A nanobody against a helical surface of AraC

The surface covered by this nanobody lay mostly on helices of the DNA-binding transcriptional regulator AraC from Arachnia. It combined a hydrophobic patch of alanine, leucine and aromatic residues with several arginines and glutamates. All structures and binding outcomes described here were computed rather than measured.

Target sequence: MSLSAAQQAARLLAERPEHDWRLDELAALVHLSVSQLGRMFSRRFGRTPMRFLMYLRARLLATLLRETDLPIAEAMNKVGWRSRGHAARYFKAVFGVSPSNYRGSGYVTNDSVPSE

Starting nanobody: AVQLQASGGGFVQPGGSLRLSCAASNFTIIALPMGWFRQAPGKEREFVSAIDWWGDTTYYADSVKGRFTISRDNSKNTVYLQMNSLRAEDTATYYCAASILEGGTDPEDYDYWGQGTQVTVSS

Here is the predicted structure of the unmutated complex.
């Protein structure tokens, strides 16, 4: 099964979400102009490459917040966000709550008792 | 290049069980929807099961509901398919796949594929 240029671009983003991606860099790697990449990517994934990247980072951050004890600032840096304010605003737009409230809500997928 | 590694297949009698694993050693799958598909000789690849990126929502083809369980262990970067009450019609090559966006039941929505692992249920 051959990959479309849009899929190849999405894989690049997903494999290194922490990388400081530029749109021209991504387009060059998949042998497209920036405008071609934008159109093909939006047709395939329903959003621009940079919004797609930010959505991937938000999903990864949510997962790190649920499954690790990393400080929130450290988790944000790990997924490629350098500005706490921008990261928190976007995360809230996607999940409806701030990163700290997401972690501090007390919501867990399993109420297991520690074995000690 | 990133590759998904499916393992755990084998020969089993009807009514038996197998657990398949899907992992990637240099690529994190913890924030990706994952799916299992299967293909018997001469047939189309068909959906078996999927799990969303956060791990709480699971989906099953009607033919496997109640017998198969998909799960993920993000600490091991691995997705599993526990297959119980196996039947001859479950004989197939099983493929794991990852979607970067939403996943679902359509193979065209998956962006990474593993090499398959053979499951043979002999009567």
């Amino acid at each position: 099964m051959s990959l479309s240029a849009a899929q190849q671009a999405a894989r690049l983003l997903a494999e290194r979400p922490e990388h400081d991606w530029r749109l021209d860099e991504l387009a060059a790697l998949v042998h497209l102009s920036v405008s071609q990449l934008g159109r093909m990517f939006s047709r395939r994934f329903g959003r621009t490459p940079m919004r797609f990247l930010m959505y991937l980072r938000a999903r990864l951050l949510a997962t790190l917040l649920r499954e690790t004890d990393l400080p929130i600032a450290e988790a944000m840096n790990k997924v490629g966000w350098r500005s706490r304010g921008h990261a928190a605003r976007y995360f809230k737009a996607v999940f409806g709550v701030s990163p700290s409230n997401y972690r501090g809500s007390g919501y867990v997928t399993n109420d297991s008792v520690p074995s000690e | 290049a990133v590759q998904l590694q499916a393992s755990g297949g084998g020969f089993v009698q009807p009514g038996g069980s197998l657990r398949l694993s899907c992992a990637a050693s240099n690529f994190t799958i913890i924030a990706l929807p994952m799916g299992w598909f299967r293909q018997a000789p001469g047939k189309e690849r068909e959906f078996v099961s999927a799990i969303d990126w956060w791990g709480d929502t699971t989906y099953y083809a009607d033919s496997v509901k109640g017998r198969f369980t998909i799960s993920r262990d993000n600490s091991k970067n691995t997705v599993y398919l526990q297959m119980n009450s196996l039947r001859a019609e479950d004989t197939a090559t099983y493929y794991c796949a990852a979607s970067i966006l939403e996943g679902g039941t359509d193979p065209e929505d998956y962006d990474y594929w593993g090499q398959g692992t053979q499951v043979t249920v002999s009567s």

Residues were numbered sequentially along each chain, without an antibody numbering scheme. Initially, the binder's CDR3 loop covered the patch around target A10, A14, F45 and F52, CDR1 lay against target R59, L60 and T63, and CDR2 reached target R66 and F95. Each step mutated the parent sequence, meaning the best binder so far, and was compared with it.

Step 1 made W53E+W54Y in CDR2, where W53 had rested on target R59, A62 and F95, and W54 on target R66. The change barely altered predicted affinity and was not kept. E53 formed a salt bridge with target R59, while Y54 covered target A62, R66 and F95, perhaps making up for the lost tryptophan packing.

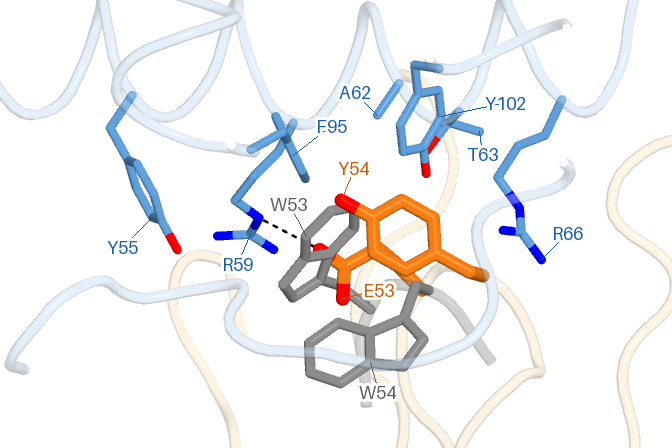
W53E+W54Y near target R59, A62, R66 and F95, with old side chains gray, new ones orange and target residues blue. The close-ups each come from a single predicted structure, whose polar contacts are dashed; the text follows the consensus of the predictions, so the two can differ.

Step 2 made T28V at a CDR1 position with no persistent target contact. It appeared to improve modelled binding and entered the parent sequence. V28 made no lasting contact either, and a few neighboring contacts disappeared, so the interface did not explain the gain.

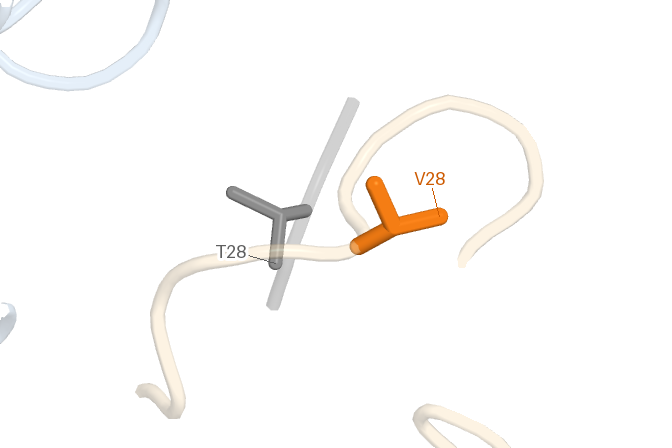
T28V, with no target residue close enough to be drawn.

Step 3 made I100F in CDR3. The isoleucine had nestled among target A10, R11, A14, F52 and L56, with a backbone hydrogen bond to target R59. The predicted interface was far less stable, and I100 stayed. The variant could not be placed reliably on the target, possibly because the rigid ring was too large for this hollow.

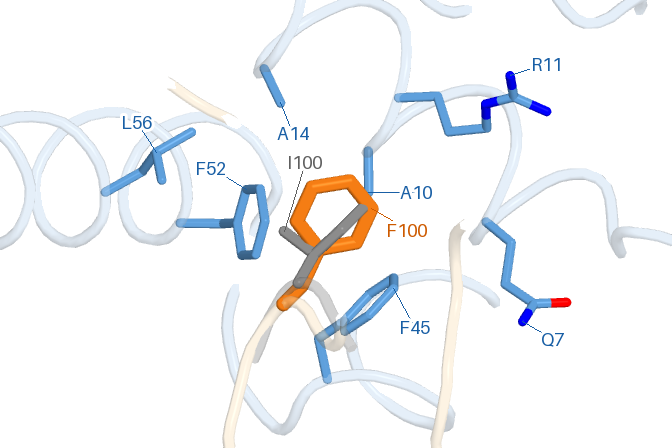
I100F among target A10, R11, A14, F52 and L56.

Step 4 combined W54D+I100V. In the current parent, W54 lay against target A62, R66, F95 and Y102, and I100 filled its hollow. The predicted effect was about null, and neither mutation was kept. D54 made only a backbone hydrogen bond to target R66, while V100 lost target A10 and L56 but reached F45. Added CDR1 contacts may have offset the smaller side chains.

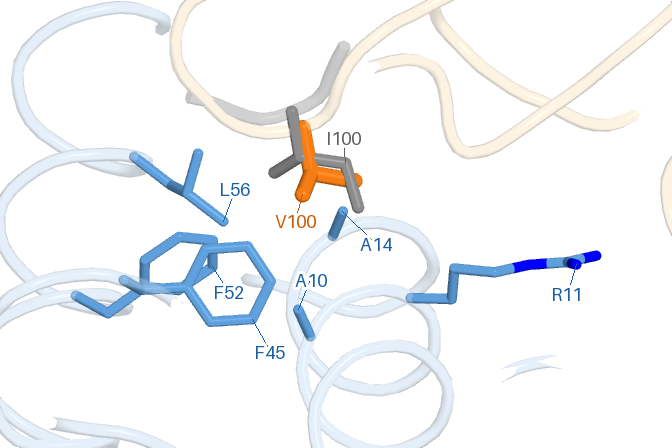
I100V among target A10, R11, A14, F45, F52 and L56.

Step 5 made I100D, again replacing the isoleucine beside target A14 and F52. The parent sequence was predicted to remain by far the better binder. No dependable pose emerged, probably because burying a carboxylate among nonpolar groups strips away its water with little compensation.

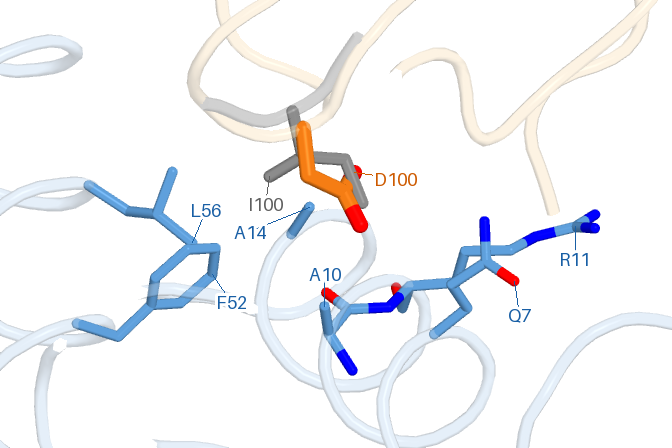
I100D, overlaid on the earlier pose, near target A10, A14, F52 and L56.

Step 6 made W54F at the tryptophan covering target A62, R66, F95 and Y102. Neither parent nor variant was clearly the better predicted binder, so W54 stayed. F54 still touched target R66 and F95, suggesting that a smaller ring sufficed.

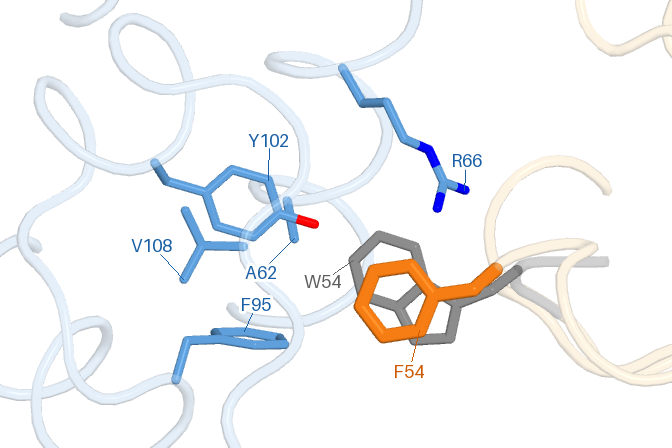
W54F beside target A62, R66, F95 and Y102.

Step 7 paired F27L+I30L in CDR1. F27 had no consistent partner in the parent, and I30 only grazed target A14, L56 and L60. The pair decreased predicted affinity and was dropped. L27 brushed target L60 and L30 met target T63, while binder I100 lost target L56. The loop may have settled differently, but this step could not separate the two mutations.

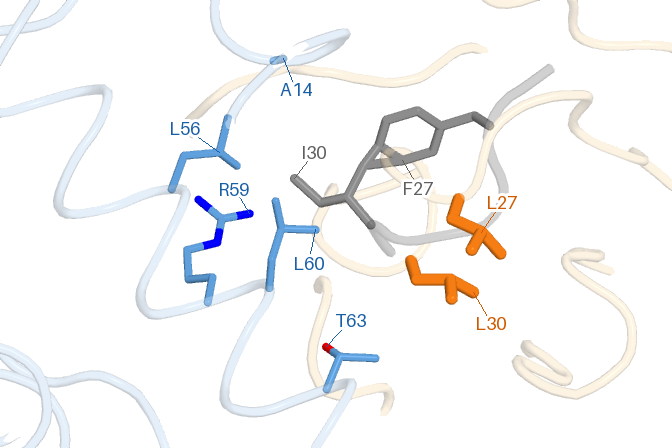
F27L+I30L near target A14, L56, L60 and T63.

Step 8 made L32D at a CDR1 leucine in faint contact with target R59. It appeared to impair modelled binding, and L32 stayed. D32 gained a salt bridge with that arginine, but binder L101 lost its backbone hydrogen bond to it and its packing against target F45. The new charge pair seemed to come at the cost of CDR3's fit.

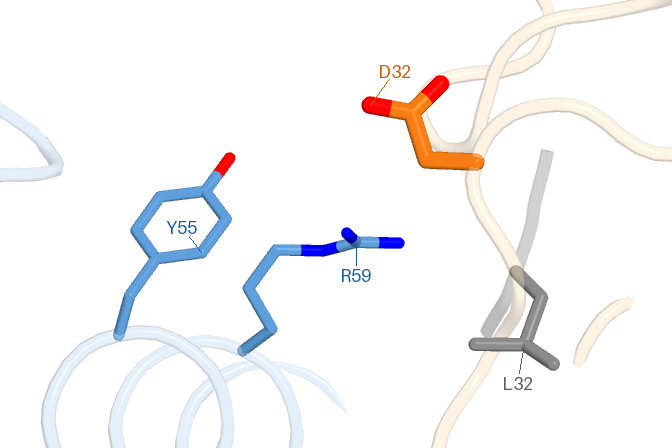
L32D near target Y55 and R59, with the old binder overlaid on the new pose.

Step 9 combined A31Y+I100L. A31 had only skimmed target R59, whereas I100 sat among target A10, R11, A14, F52 and L56. The modelled interface was more stable, and both mutations were carried forward. Y31 lay across target T63 and E67, hydrogen bonding to E67 and making a backbone hydrogen bond to target R59. L100 held target A10, R11 and F52. The tyrosine's longer reach offered a plausible explanation, although neither mutation was tested alone.

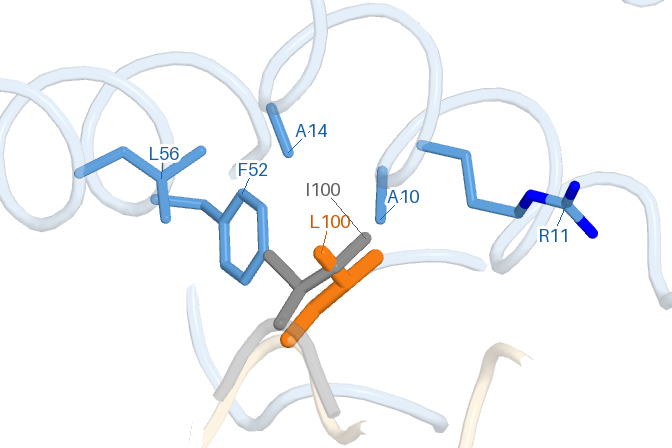
I100L among target A10, R11, A14, F52 and L56.

Step 10 made D111E in CDR3, where the aspartate had a hydrogen bond to target Q7 and a salt bridge with target R44. The predicted effect was favorable, and E111 joined the parent sequence. It gave up the salt bridge but kept the hydrogen bond, packed against target Q7, R11 and F45, and added a backbone hydrogen bond to R11. One extra methylene apparently let the same charge fit more snugly.

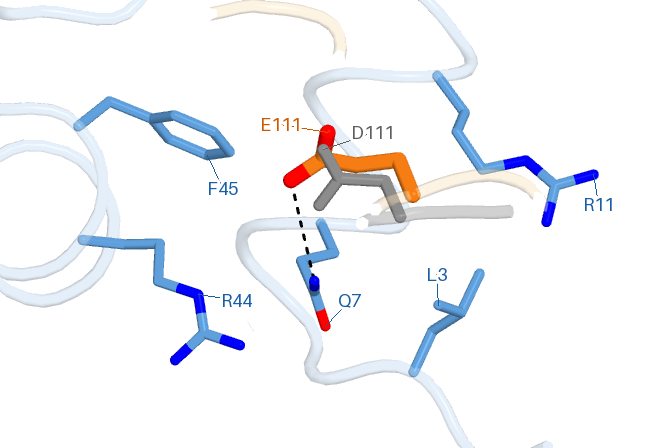
D111E among target Q7, R11, R44 and F45.

Step 11 made L101M at the leucine facing target F45, F52 and Y55. The variant was predicted roughly to match the parent, which was retained. M101 kept these aromatic partners and also reached target R47, suggesting that either nonpolar side chain could serve.

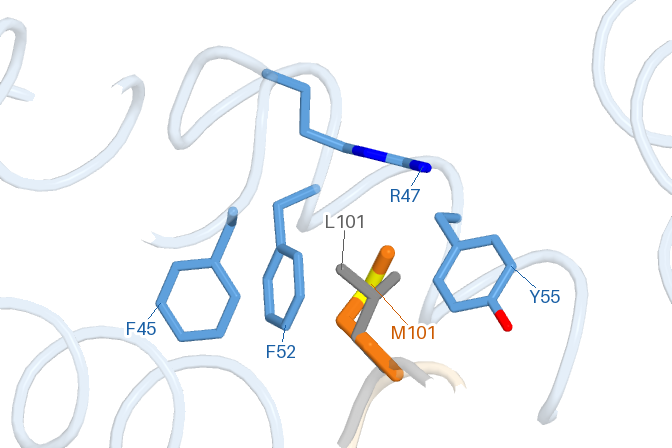
L101M beside target F45, R47, F52 and Y55.

Step 12 made I30L alone, at an isoleucine now resting on target T63. Neither sequence was clearly the better predicted binder, and I30 stayed. L30 lightly touched target R59 and T63, and binder Y31 lost its packing on target E67. This tolerance hinted that F27L had caused the loss in step 7, although the parent had since changed.

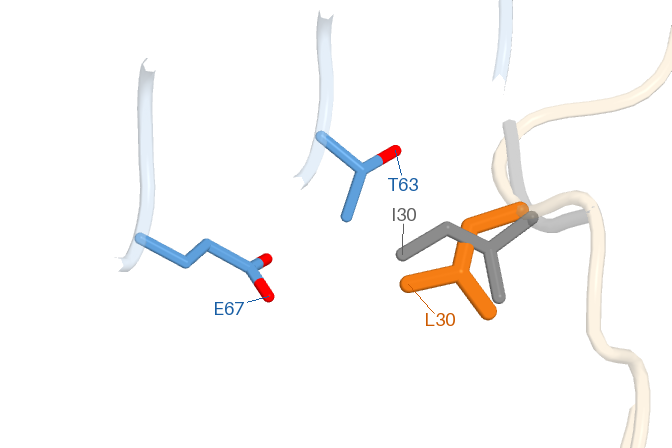
I30L near target T63 and E67.

Step 13 paired T57H+Y112K. T57 in CDR2 had no regular target contact, while Y112 in CDR3 leaned on target R11. The pair greatly decreased predicted affinity and was discarded. No reliable complex emerged. A lysine beside the target arginine could have been repelled, though a contribution from H57 could not be excluded.

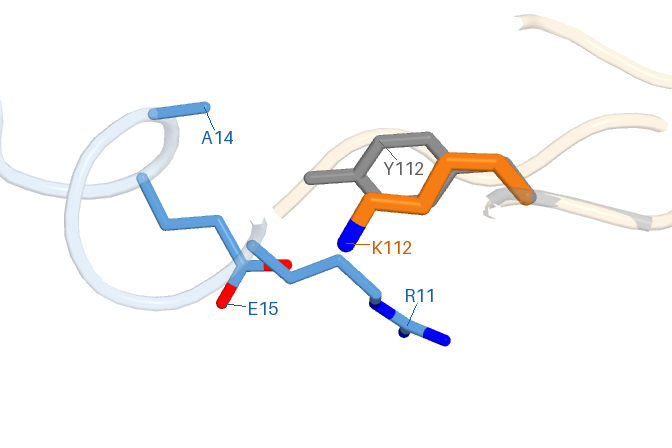
Y112K, overlaid on the earlier pose, near target R11, A14 and E15.

Step 14 made Y112R alone, replacing the same ring against target R11. It appeared to impair modelled binding severely, and Y112 stayed. The pose was again uncertain. Both results at this position suggested that trading the ring for a positive charge was costly, even with target E15 nearby.

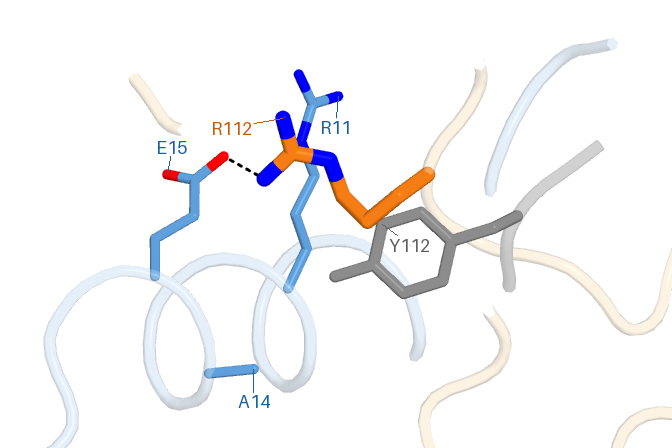
Y112R near target R11, A14 and E15.

Step 15 made L32G at the leucine that grazed target R59. The predicted interface was less stable, so the parent was kept. G32 still grazed the arginine, but binder V28 lost target P17, and binder I29 lost target L56 and L60. Since aspartate had also fared worse, the leucine probably helped support the binding loops.

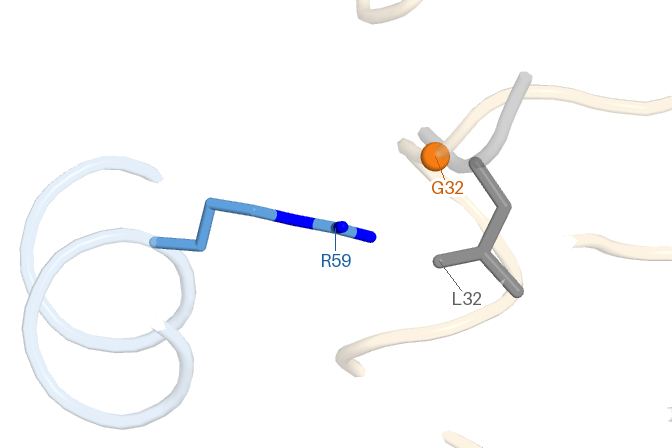
L32G beside target R59.

Step 16 combined L100W+Y110R. L100 had contacted target A10, R11, A14 and F52, and Y110 had a backbone hydrogen bond to target Q7. The predicted effect was strongly unfavorable, and both were dropped. The binder had no trustworthy placement. Crowding by tryptophan would agree with the I100F result, but the added arginine might also have contributed.

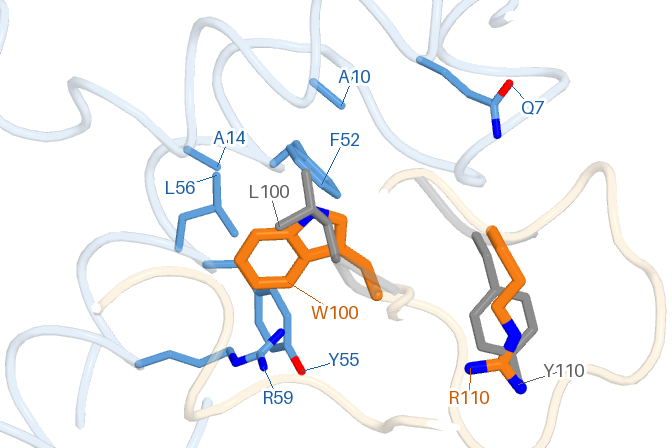
L100W+Y110R, overlaid on the earlier pose, near target Q7, A10, A14 and F52.

Step 17 made I29L in CDR1, where the isoleucine touched target A14, L56 and L60. The variant was predicted to outperform the parent and replaced it. L29 kept target L56 and L60 and exchanged A14 for R59, while binder E108 lost a salt bridge with target R44. Moving the side chain's branch point outward may have improved its fit against the helix.

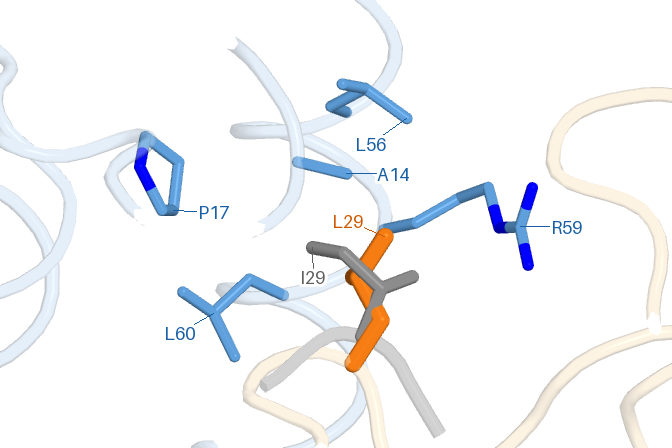
I29L among target A14, L56, R59 and L60.

The best design in the series carried T28V+I29L+A31Y+I100L+D111E. Its interface was confidently modelled, and its predicted binding ranked far above that of the start.

Final nanobody: AVQLQASGGGFVQPGGSLRLSCAASNFVLIYLPMGWFRQAPGKEREFVSAIDWWGDTTYYADSVKGRFTISRDNSKNTVYLQMNSLRAEDTATYYCAASLLEGGTDPEDYEYWGQGTQVTVSS

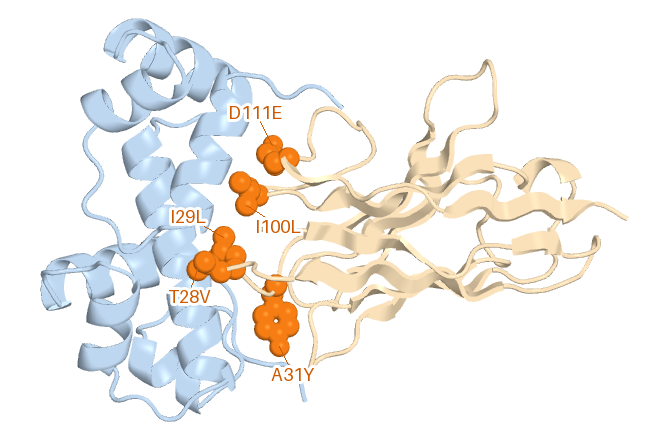
The final complex, with the target pale blue, the binder pale orange and side chains that differ from the start as orange spheres.

Overall, the predictions favored a binder with a medium-sized aliphatic residue at position 100, against target A10, R11 and A14, and leucine or methionine at 101, against the target's aromatic rings. They preferred glutamate at binder position 111, beside target Q7, and tyrosine at 112, on target R11. In CDR1 they favored valine at 28, leucine at 29 against target L56 and L60, and leucine at 32, along with tyrosine at 31 reaching target E67, which was assessed only together with L100. Binder positions 53 and 54 covered target R59, R66 and F95 with aromatic rings but tolerated other side chains. The predictions argued against an aromatic ring or a negative charge at binder position 100, a positive charge at 112, and glycine or aspartate at 32. Despite the target's many arginines, close packing seemed a better guide to predicted binding than added salt bridges.